# Minibinder mutations against an HTH merR-type domain-containing protein

Target, HTH merR-type domain-containing protein: MYTISEVAKLLGVSTHTLRYYEKENILIANRDANGNRLYEESHIKWLQFVMKLKQTQMPIAKIREYARLYLEGEHTTESRLQLLENHRKSIRTQRENLEITEKMLENKIIAYKDSLESK

Starting binder: SNLTPAQREQLDQLINRLNFQHDRGLEQALALFAADEDVTEEQDDATLDAMKAAFLPVLAAAIERFIRENQ

Backbone model:
Amino acid sequence: MYTISEVAKLLGVSTHTLRYYEKENILIANRDANGNRLYEESHIKWLQFVMKLKQTQMPIAKIREYARLYLEGEHTTESRLQLLENHRKSIRTQRENLEITEKMLENKIIAYKDSLESK
Amino acid sequence: SNLTPAQREQLDQLINRLNFQHDRGLEQALALFAADEDVTEEQDDATLDAMKAAFLPVLAAAIERFIRENQ
């Protein structure tokens, strides 16, 4: 079991961020007898996945929708698949845009190198 | 009236982009709170609620405009 401070340290986020995720129903932590948040290993693995989705620009609203569908049960499998497939398309678009930008930058670098050689 | 499948995909992309930018603003606010030891959970909640209340009309207006322009 992990405290909120230990989870924040493990994930490189603030405790405020973890409270926000709970407020948005991304995850509901267990509580000890004093009302302090306690996290299981499964919560850590889920939060690590959430962080990856956020790194690829998935909005919290979509992550919440996925979490709700997951907890609802197996009958939502197709809906969860569609949500993830839509995000995969977004990731693919992001990759394509980065490739275009890298090529444009490469051409700019070549132009500067040519300019320096011509004095 | 009805949006085409392509227009519905474009609308979903717009909504996702706006929600993501709002999420970034929220994360910046939460980072500032992490630097201030005096911020309580109640103060976090109040600020996050205020930011959400300010954002939702903007999102609604953007959706309405998209639909109007694609009819």
């Amino acid at each position: 079991m992990y405290t909120i401070s230990e989870v924040a340290k493990l994930l490189g986020v603030s405790t405020h961020t973890l409270r926000y995720y709970e407020k948005e129903n991304i995850l509901i932590a267990n509580r000890d007898a004093n009302g302090n948040r306690l996290y299981e290993e499964s919560h850590i693995k889920w939060l690590q996945f959430v962080m990856k989705l956020k790194q690829t620009q998935m909005p919290i609203a979509k992550i919440r929708e996925y979490a709700r569908l997951y907890l609802e049960g197996e009958h939502t499998t197709e809906s969860r698949l569609q949500l993830l497939e839509n995000h995969r398309k977004s990731i693919r678009t992001q990759r394509e845009n980065l490739e275009i930008t890298e090529k444009m930058l490469e051409n700019k670098i070549i132009a500067y190198k040519d300019s320096l050689e011509s004095k | 009236s009805n949006l085409t499948p392509a227009q519905r995909e474009q609308l979903d992309q717009l909504i996702n982009r706006l929600n993501f930018q709002h999420d970034r603003g929220l994360e910046q606010a939460l980072a500032l709170f992490a630097a201030d030891e005096d911020v309580t959970e109640e103060q976090d909640d109040a600020t996050l609620d205020a930011m959400k209340a300010a954002f939702l009309p903007v999102l609604a207006a953007a959706i309405e405009r998209f639909i109007r322009e694609n009819q």

All structures here were generated computationally, and every effect on binding was predicted from them rather than measured.

## Helix 2, away from the target

The first mutant combined E42A and L56E, at two binder positions that had no consistent contact with the target. Were the binder to take on both, the predicted result would be essentially no change in binding. Neither new side chain engaged the target, which probably explained the tolerance. The starting design stayed the running best.

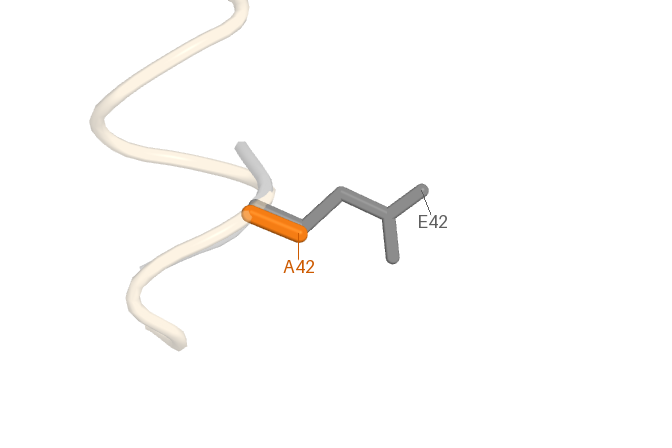
Binder mutation E42A, with the old side chain gray and the new one orange; target residues, blue in close-ups, are too distant to appear here. In every panel, a dashed line is a polar contact in that particular model; the discussion ignores those that don't recur across predictions.

## The middle of helix 1 and its helix 2 neighbours

The next mutant carried D23V and D49E. Binder D23 had rested against target I60 and hydrogen-bonded to its backbone, while binder D49 had formed a salt bridge with target K23. With both mutations in place, the binder was predicted to underperform the running best. No reliable bound structure emerged. Valine's inability to make the side-chain hydrogen bond was a plausible cause, though D49E may have contributed.

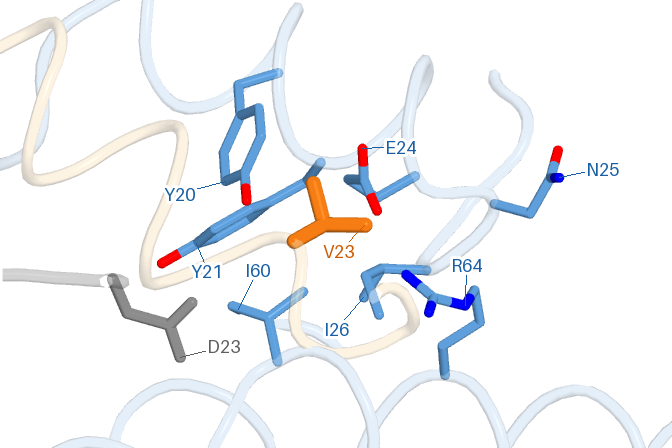
D23V overlaid on the earlier design's pose, with target residues including Y20, I60 and R64.

D23E alone kept the charge of the residue that met the target's I60 backbone, but added one methylene. It appeared detrimental to predicted binding, and the binder could not be placed with confidence. Charge alone seemed insufficient here, perhaps because a backbone partner has little freedom to adjust to a longer side chain.

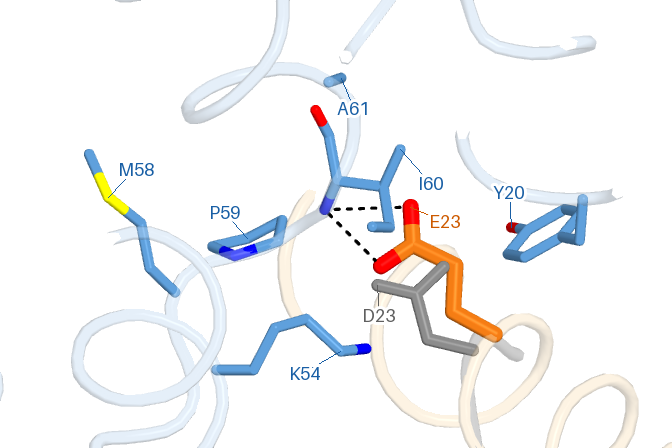
D23E among target Y20, K54, M58, P59, I60 and A61.

## The loop and the flanking helices

V39E and L48V changed two hydrophobic contacts: the binder's loop residue V39 had leaned on target H16, and its L48 on target Y20. Were the binder to adopt this pair, the expected result would be weaker binding. The bound arrangement was uncertain. A charge at a packing site or a shorter reach toward the tyrosine could each have been responsible.

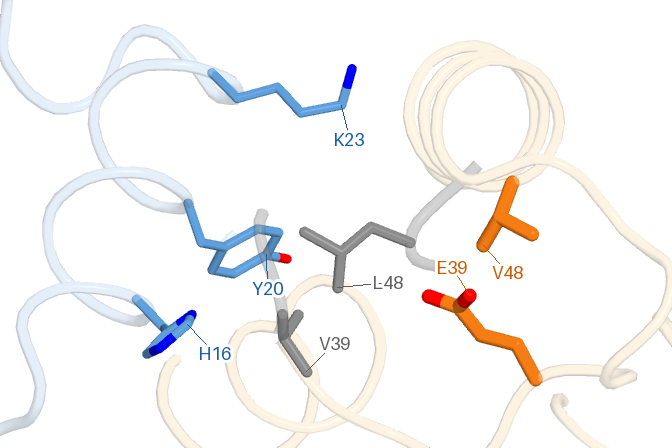
L48V and V39E superimposed on the earlier pose, near target H16, Y20 and K23.

D12Q and A34S both lay in helix 1, where binder D12 had no lasting target contact and A34 only grazed the target's S14 and H16. With these in place, the binder fell short of the running best in the predictions. No dependable complex was obtained, and the sparse original contacts did not explain the loss.

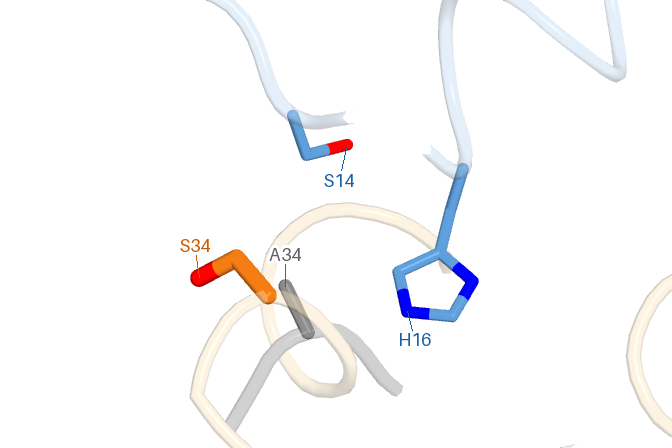
A34S beside target S14 and H16.

## Contacts with target K23 and P59

D49F put an aromatic ring in place of the helix 2 aspartate that paired with target K23. The mutation appeared harmful to computed binding. The ring's placement was unresolved, but phenylalanine cannot form a salt bridge, so losing the charge pair was a likely cost.

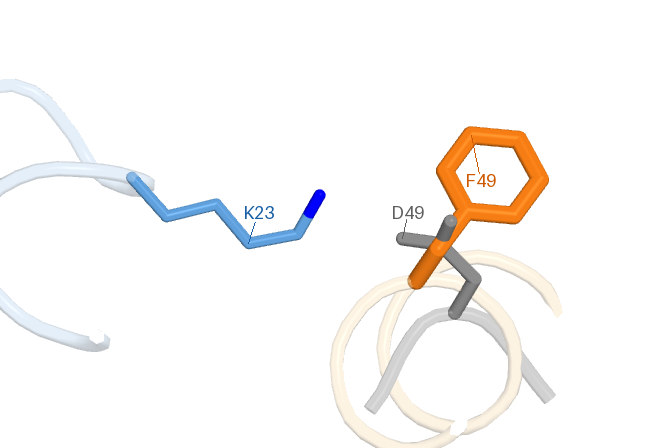
D49F laid onto the earlier pose, next to target K23.

N19L replaced a helix 1 asparagine that sat against target P59. Were the binder to take on this leucine, the predicted result would be a loss of binding strength. There was no trustworthy structure to show why. Although leucine might seem a natural partner for a proline ring, extra hydrophobicity did not help here.

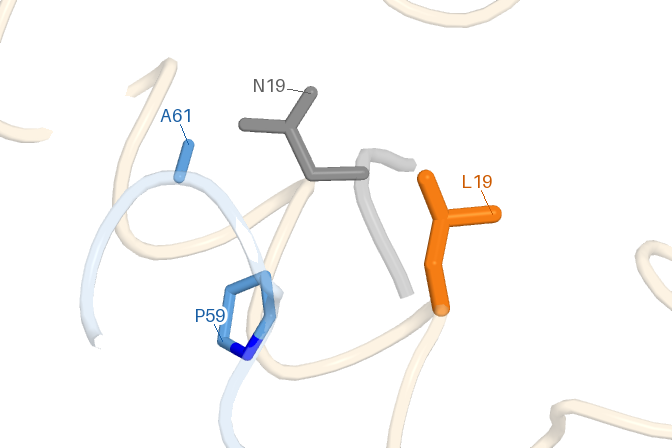
N19L overlaid on the earlier pose, with target P59 and A61.

## The surface around target H16, Y20 and K54

A34G and V39F removed a binder methyl group that brushed target S14 and H16, and enlarged the loop residue lying against that histidine. With both in place, the binder roughly matched the running best in predicted binding. Binder F39 packed against target H16 and binder G34 just reached it, but the binder's F33 lost its contact there. One aromatic contact may simply have replaced another. The starting design was still the running best.

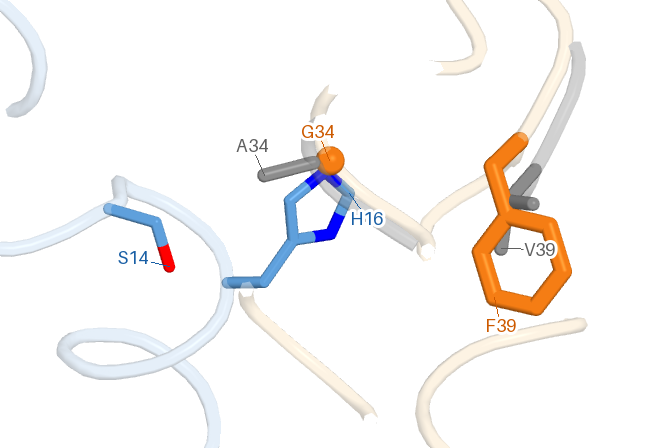
V39F and A34G with target S14 and H16.

L26V and E27D shortened adjacent helix 1 side chains. Binder L26 had touched target Y20, and binder E27 had formed a salt bridge with target K54. The pair appeared strongly beneficial to predicted binding, and this mutant became the running best.

Binder V26 and D27 kept the same partners. Elsewhere, the binder's V39 and D44 stopped packing against target H16, and its K52 came near the like-charged target R64. Those shifts did not account for so large a gain. Shorter side chains might have made the same interactions with a better fit, but neither mutation could be credited separately.

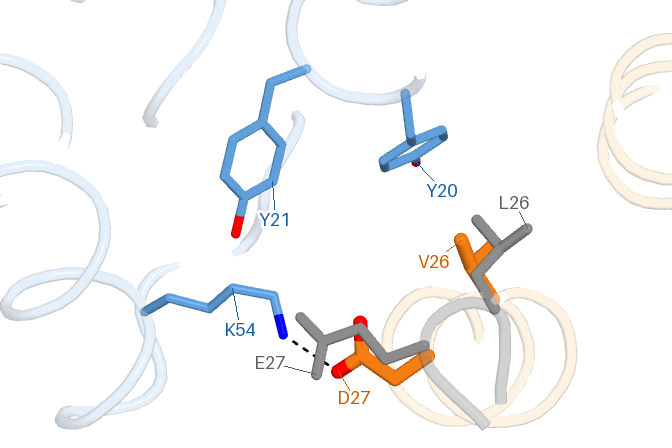
E27D and L26V with target Y20, Y21 and K54.

## The patch from target H16 to K23

D44E and L48F were added to the binder carrying V26 and D27. In that design, binder D44 hydrogen-bonded to target H16 and paired with target R19, while binder L48 lay against target Y20 and K23. Were the binder to take on both, the computed result would be improved binding, so both were carried forward.

Binder E44 kept the two polar interactions and also packed against target H16, while binder F48 retained the leucine's partners. The binder's F33 gained a backbone hydrogen bond to target H16, and its D45 settled against target K23. Glutamate's extra reach may have improved the fit, although it was not tested alone.

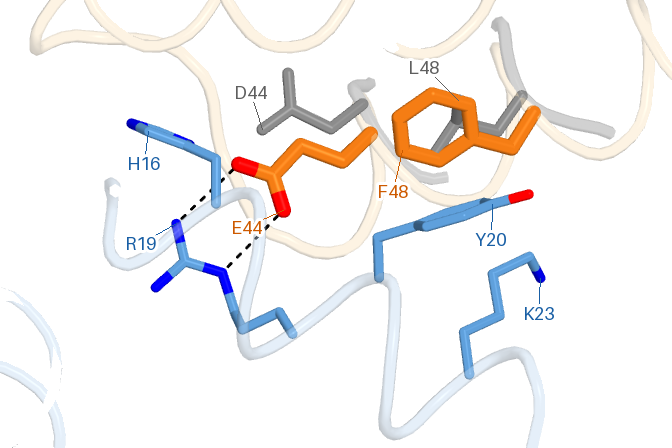
D44E and L48F facing target H16, R19, Y20 and K23.

The following mutant combined L30H and E44K. Binder L30 had nestled among target H16, T17 and Y20, and binder E44 had engaged target H16 and R19. With these mutations in place, the binder was predicted to underperform the running best by a wide margin. It had no well-defined bound position. Lysine probably turned attraction to the arginine into repulsion, and a polar histidine may have fitted poorly in the leucine's place.

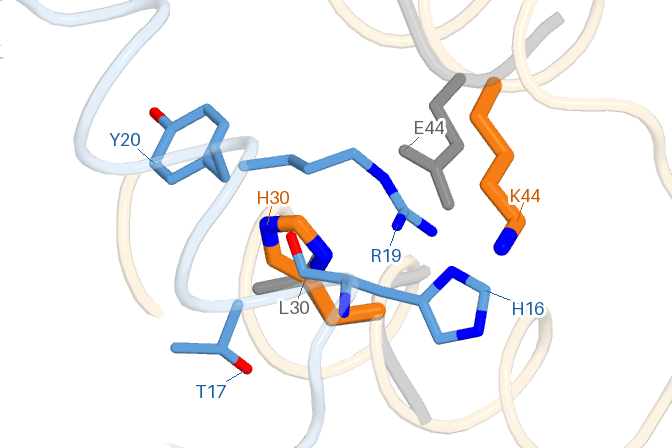
L30H and E44K superimposed on the earlier pose, with target H16, T17, R19 and Y20.

F33W came with D45P. Binder F33 had met target H16 through both packing and a backbone hydrogen bond, and binder D45 had rested on target K23. The pair appeared severely detrimental to modelled binding.

Binder W33 still touched the histidine but lacked the hydrogen bond, and binder P45 hardly reached the lysine. New packing between binder E44 and target R19 did not compensate. Proline, which has no backbone NH, may have disturbed helix 2, or the larger indole may have shifted the end of helix 1.

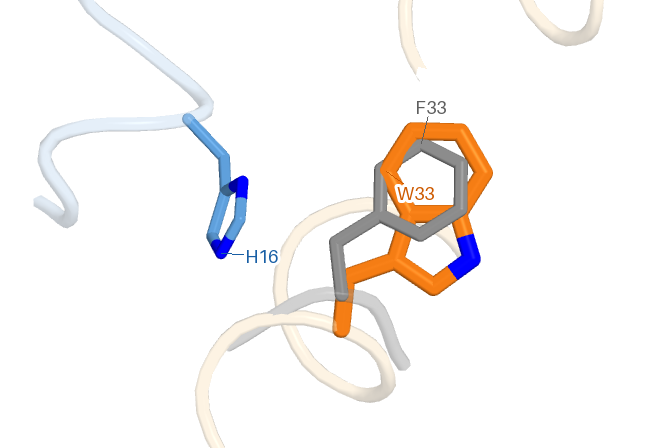
F33W next to target H16.

## Packing against target Q57 and Y20

F20L exchanged a helix 1 ring that contacted target Q57 for a smaller, branched side chain. Were the binder to adopt it, the expected result would be better binding, and it joined the running best. Binder L20 touched both Q57 and P59 of the target, suggesting that leucine followed the contour of this loop better than a flat ring did.

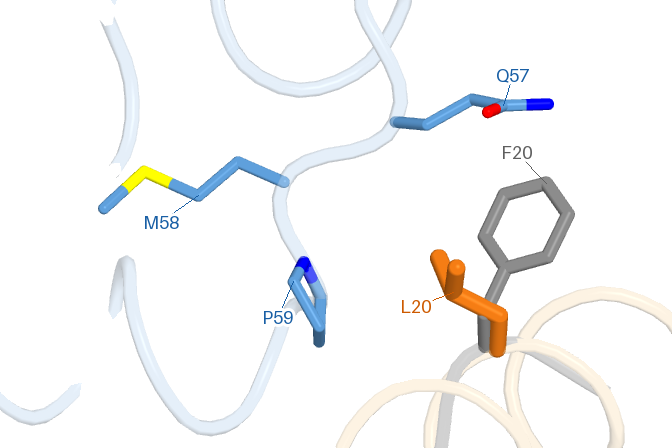
F20L alongside target Q57, M58 and P59.

F48V shrank the binder residue lying against target Y20 and K23. With valine in place, the binder about equalled the running best in predicted binding, so F48 was retained.

Valine reached both partners. Binder D45 lost its packing against target K23 and binder E41 lost its salt bridge with target R37, while both acids gained salt bridges with target R19. The ring thus seemed dispensable, perhaps because nearby charges rearranged. This hinted that D44E and V39E had mattered more than their respective partners at position 48, though the backgrounds differed.

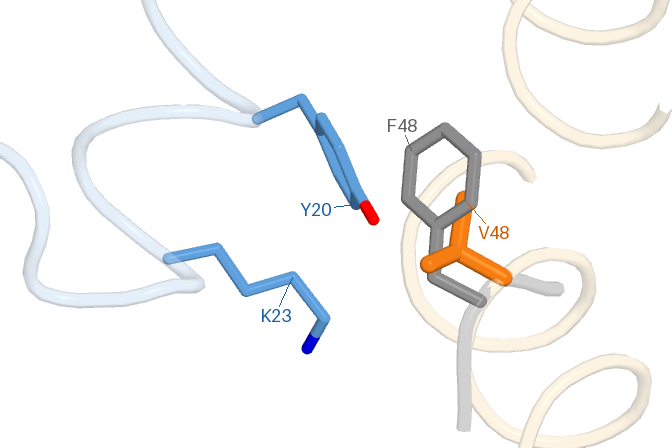
F48V with target Y20 and K23.

## Helix 1 between target I60 and H16

D23T and L30F altered the binder aspartate bonded to the target's I60 backbone and the binder leucine seated among target H16, T17 and Y20. Together they appeared highly damaging to predicted binding, and no convincing complex was found. Threonine may have been too short to reproduce the hydrogen bond, or phenylalanine too bulky for the leucine's site.

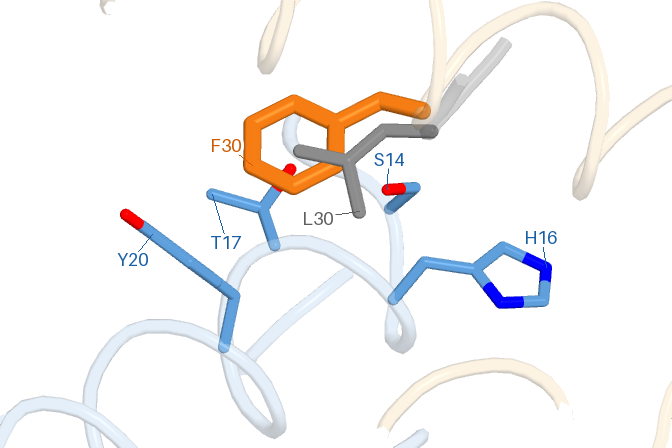
L30F among target S14, H16, T17 and Y20.

D23L and F33L put leucines at two binder positions that both packed and hydrogen-bonded, with target I60 and H16 respectively. Were the binder to take on both, the predicted result would be a large loss of binding. The new contacts could not be assigned reliably. Leucine's side chain cannot accept the aspartate's hydrogen bond, a likely cost given the other mutants at position 23, but the share due to F33L remained unknown.

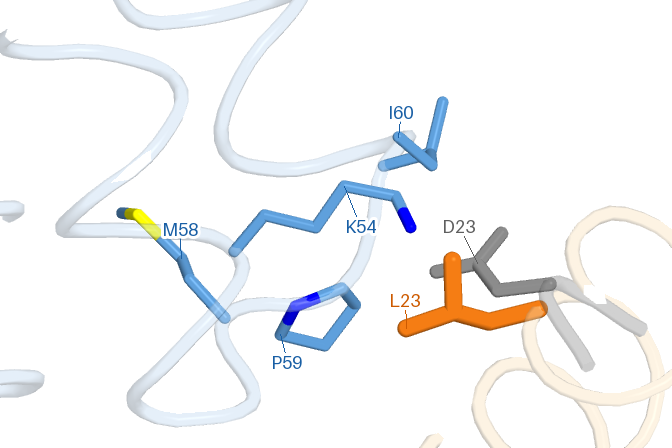
D23L with target K54, M58, P59 and I60.

## The whole interface

The best design overall carried F20L, L26V, E27D, D44E and L48F, and was predicted to bind far better than the start, with a confidently modelled interface.

Its sequence: SNLTPAQREQLDQLINRLNLQHDRGVDQALALFAADEDVTEEQEDATFDAMKAAFLPVLAAAIERFIRENQ

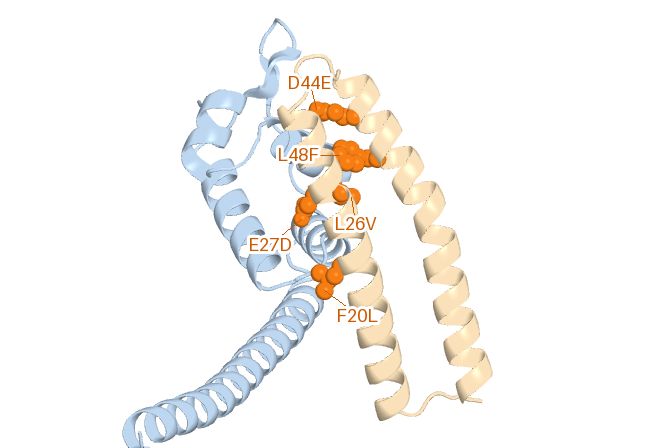
The final complex, with the target pale blue, the binder pale orange and side chains that differ from the start as orange spheres.

On the binder's helix 1, the predictions favored aspartate at 23 for the target's I60 backbone, leucine at 20 for target Q57 and P59, and asparagine over leucine at 19. They strongly preferred the shorter binder pair V26 and D27 against target Y20 and K54. They also supported keeping binder L30 and F33 around target H16, although these were only changed alongside other residues.

On helix 2, they favored acids facing the target's basic residues: binder E44 at target R19 and H16, and binder D49 at target K23. Binder position 48 accepted either phenylalanine or valine against target Y20. The final model also held salt bridges from binder E9, E41 and K52 to target K89, R37 and E24 respectively, none tested directly.

The predictions argued against replacing binder D23, even with glutamate, and against trading the acid at 49 for a ring. They also disfavored combinations that put histidine or phenylalanine at 30, tryptophan or leucine at 33, glutamate at 39, lysine at 44 or proline at 45. Overall, they favored moderately sized hydrophobic side chains and acids of well-matched length over added bulk.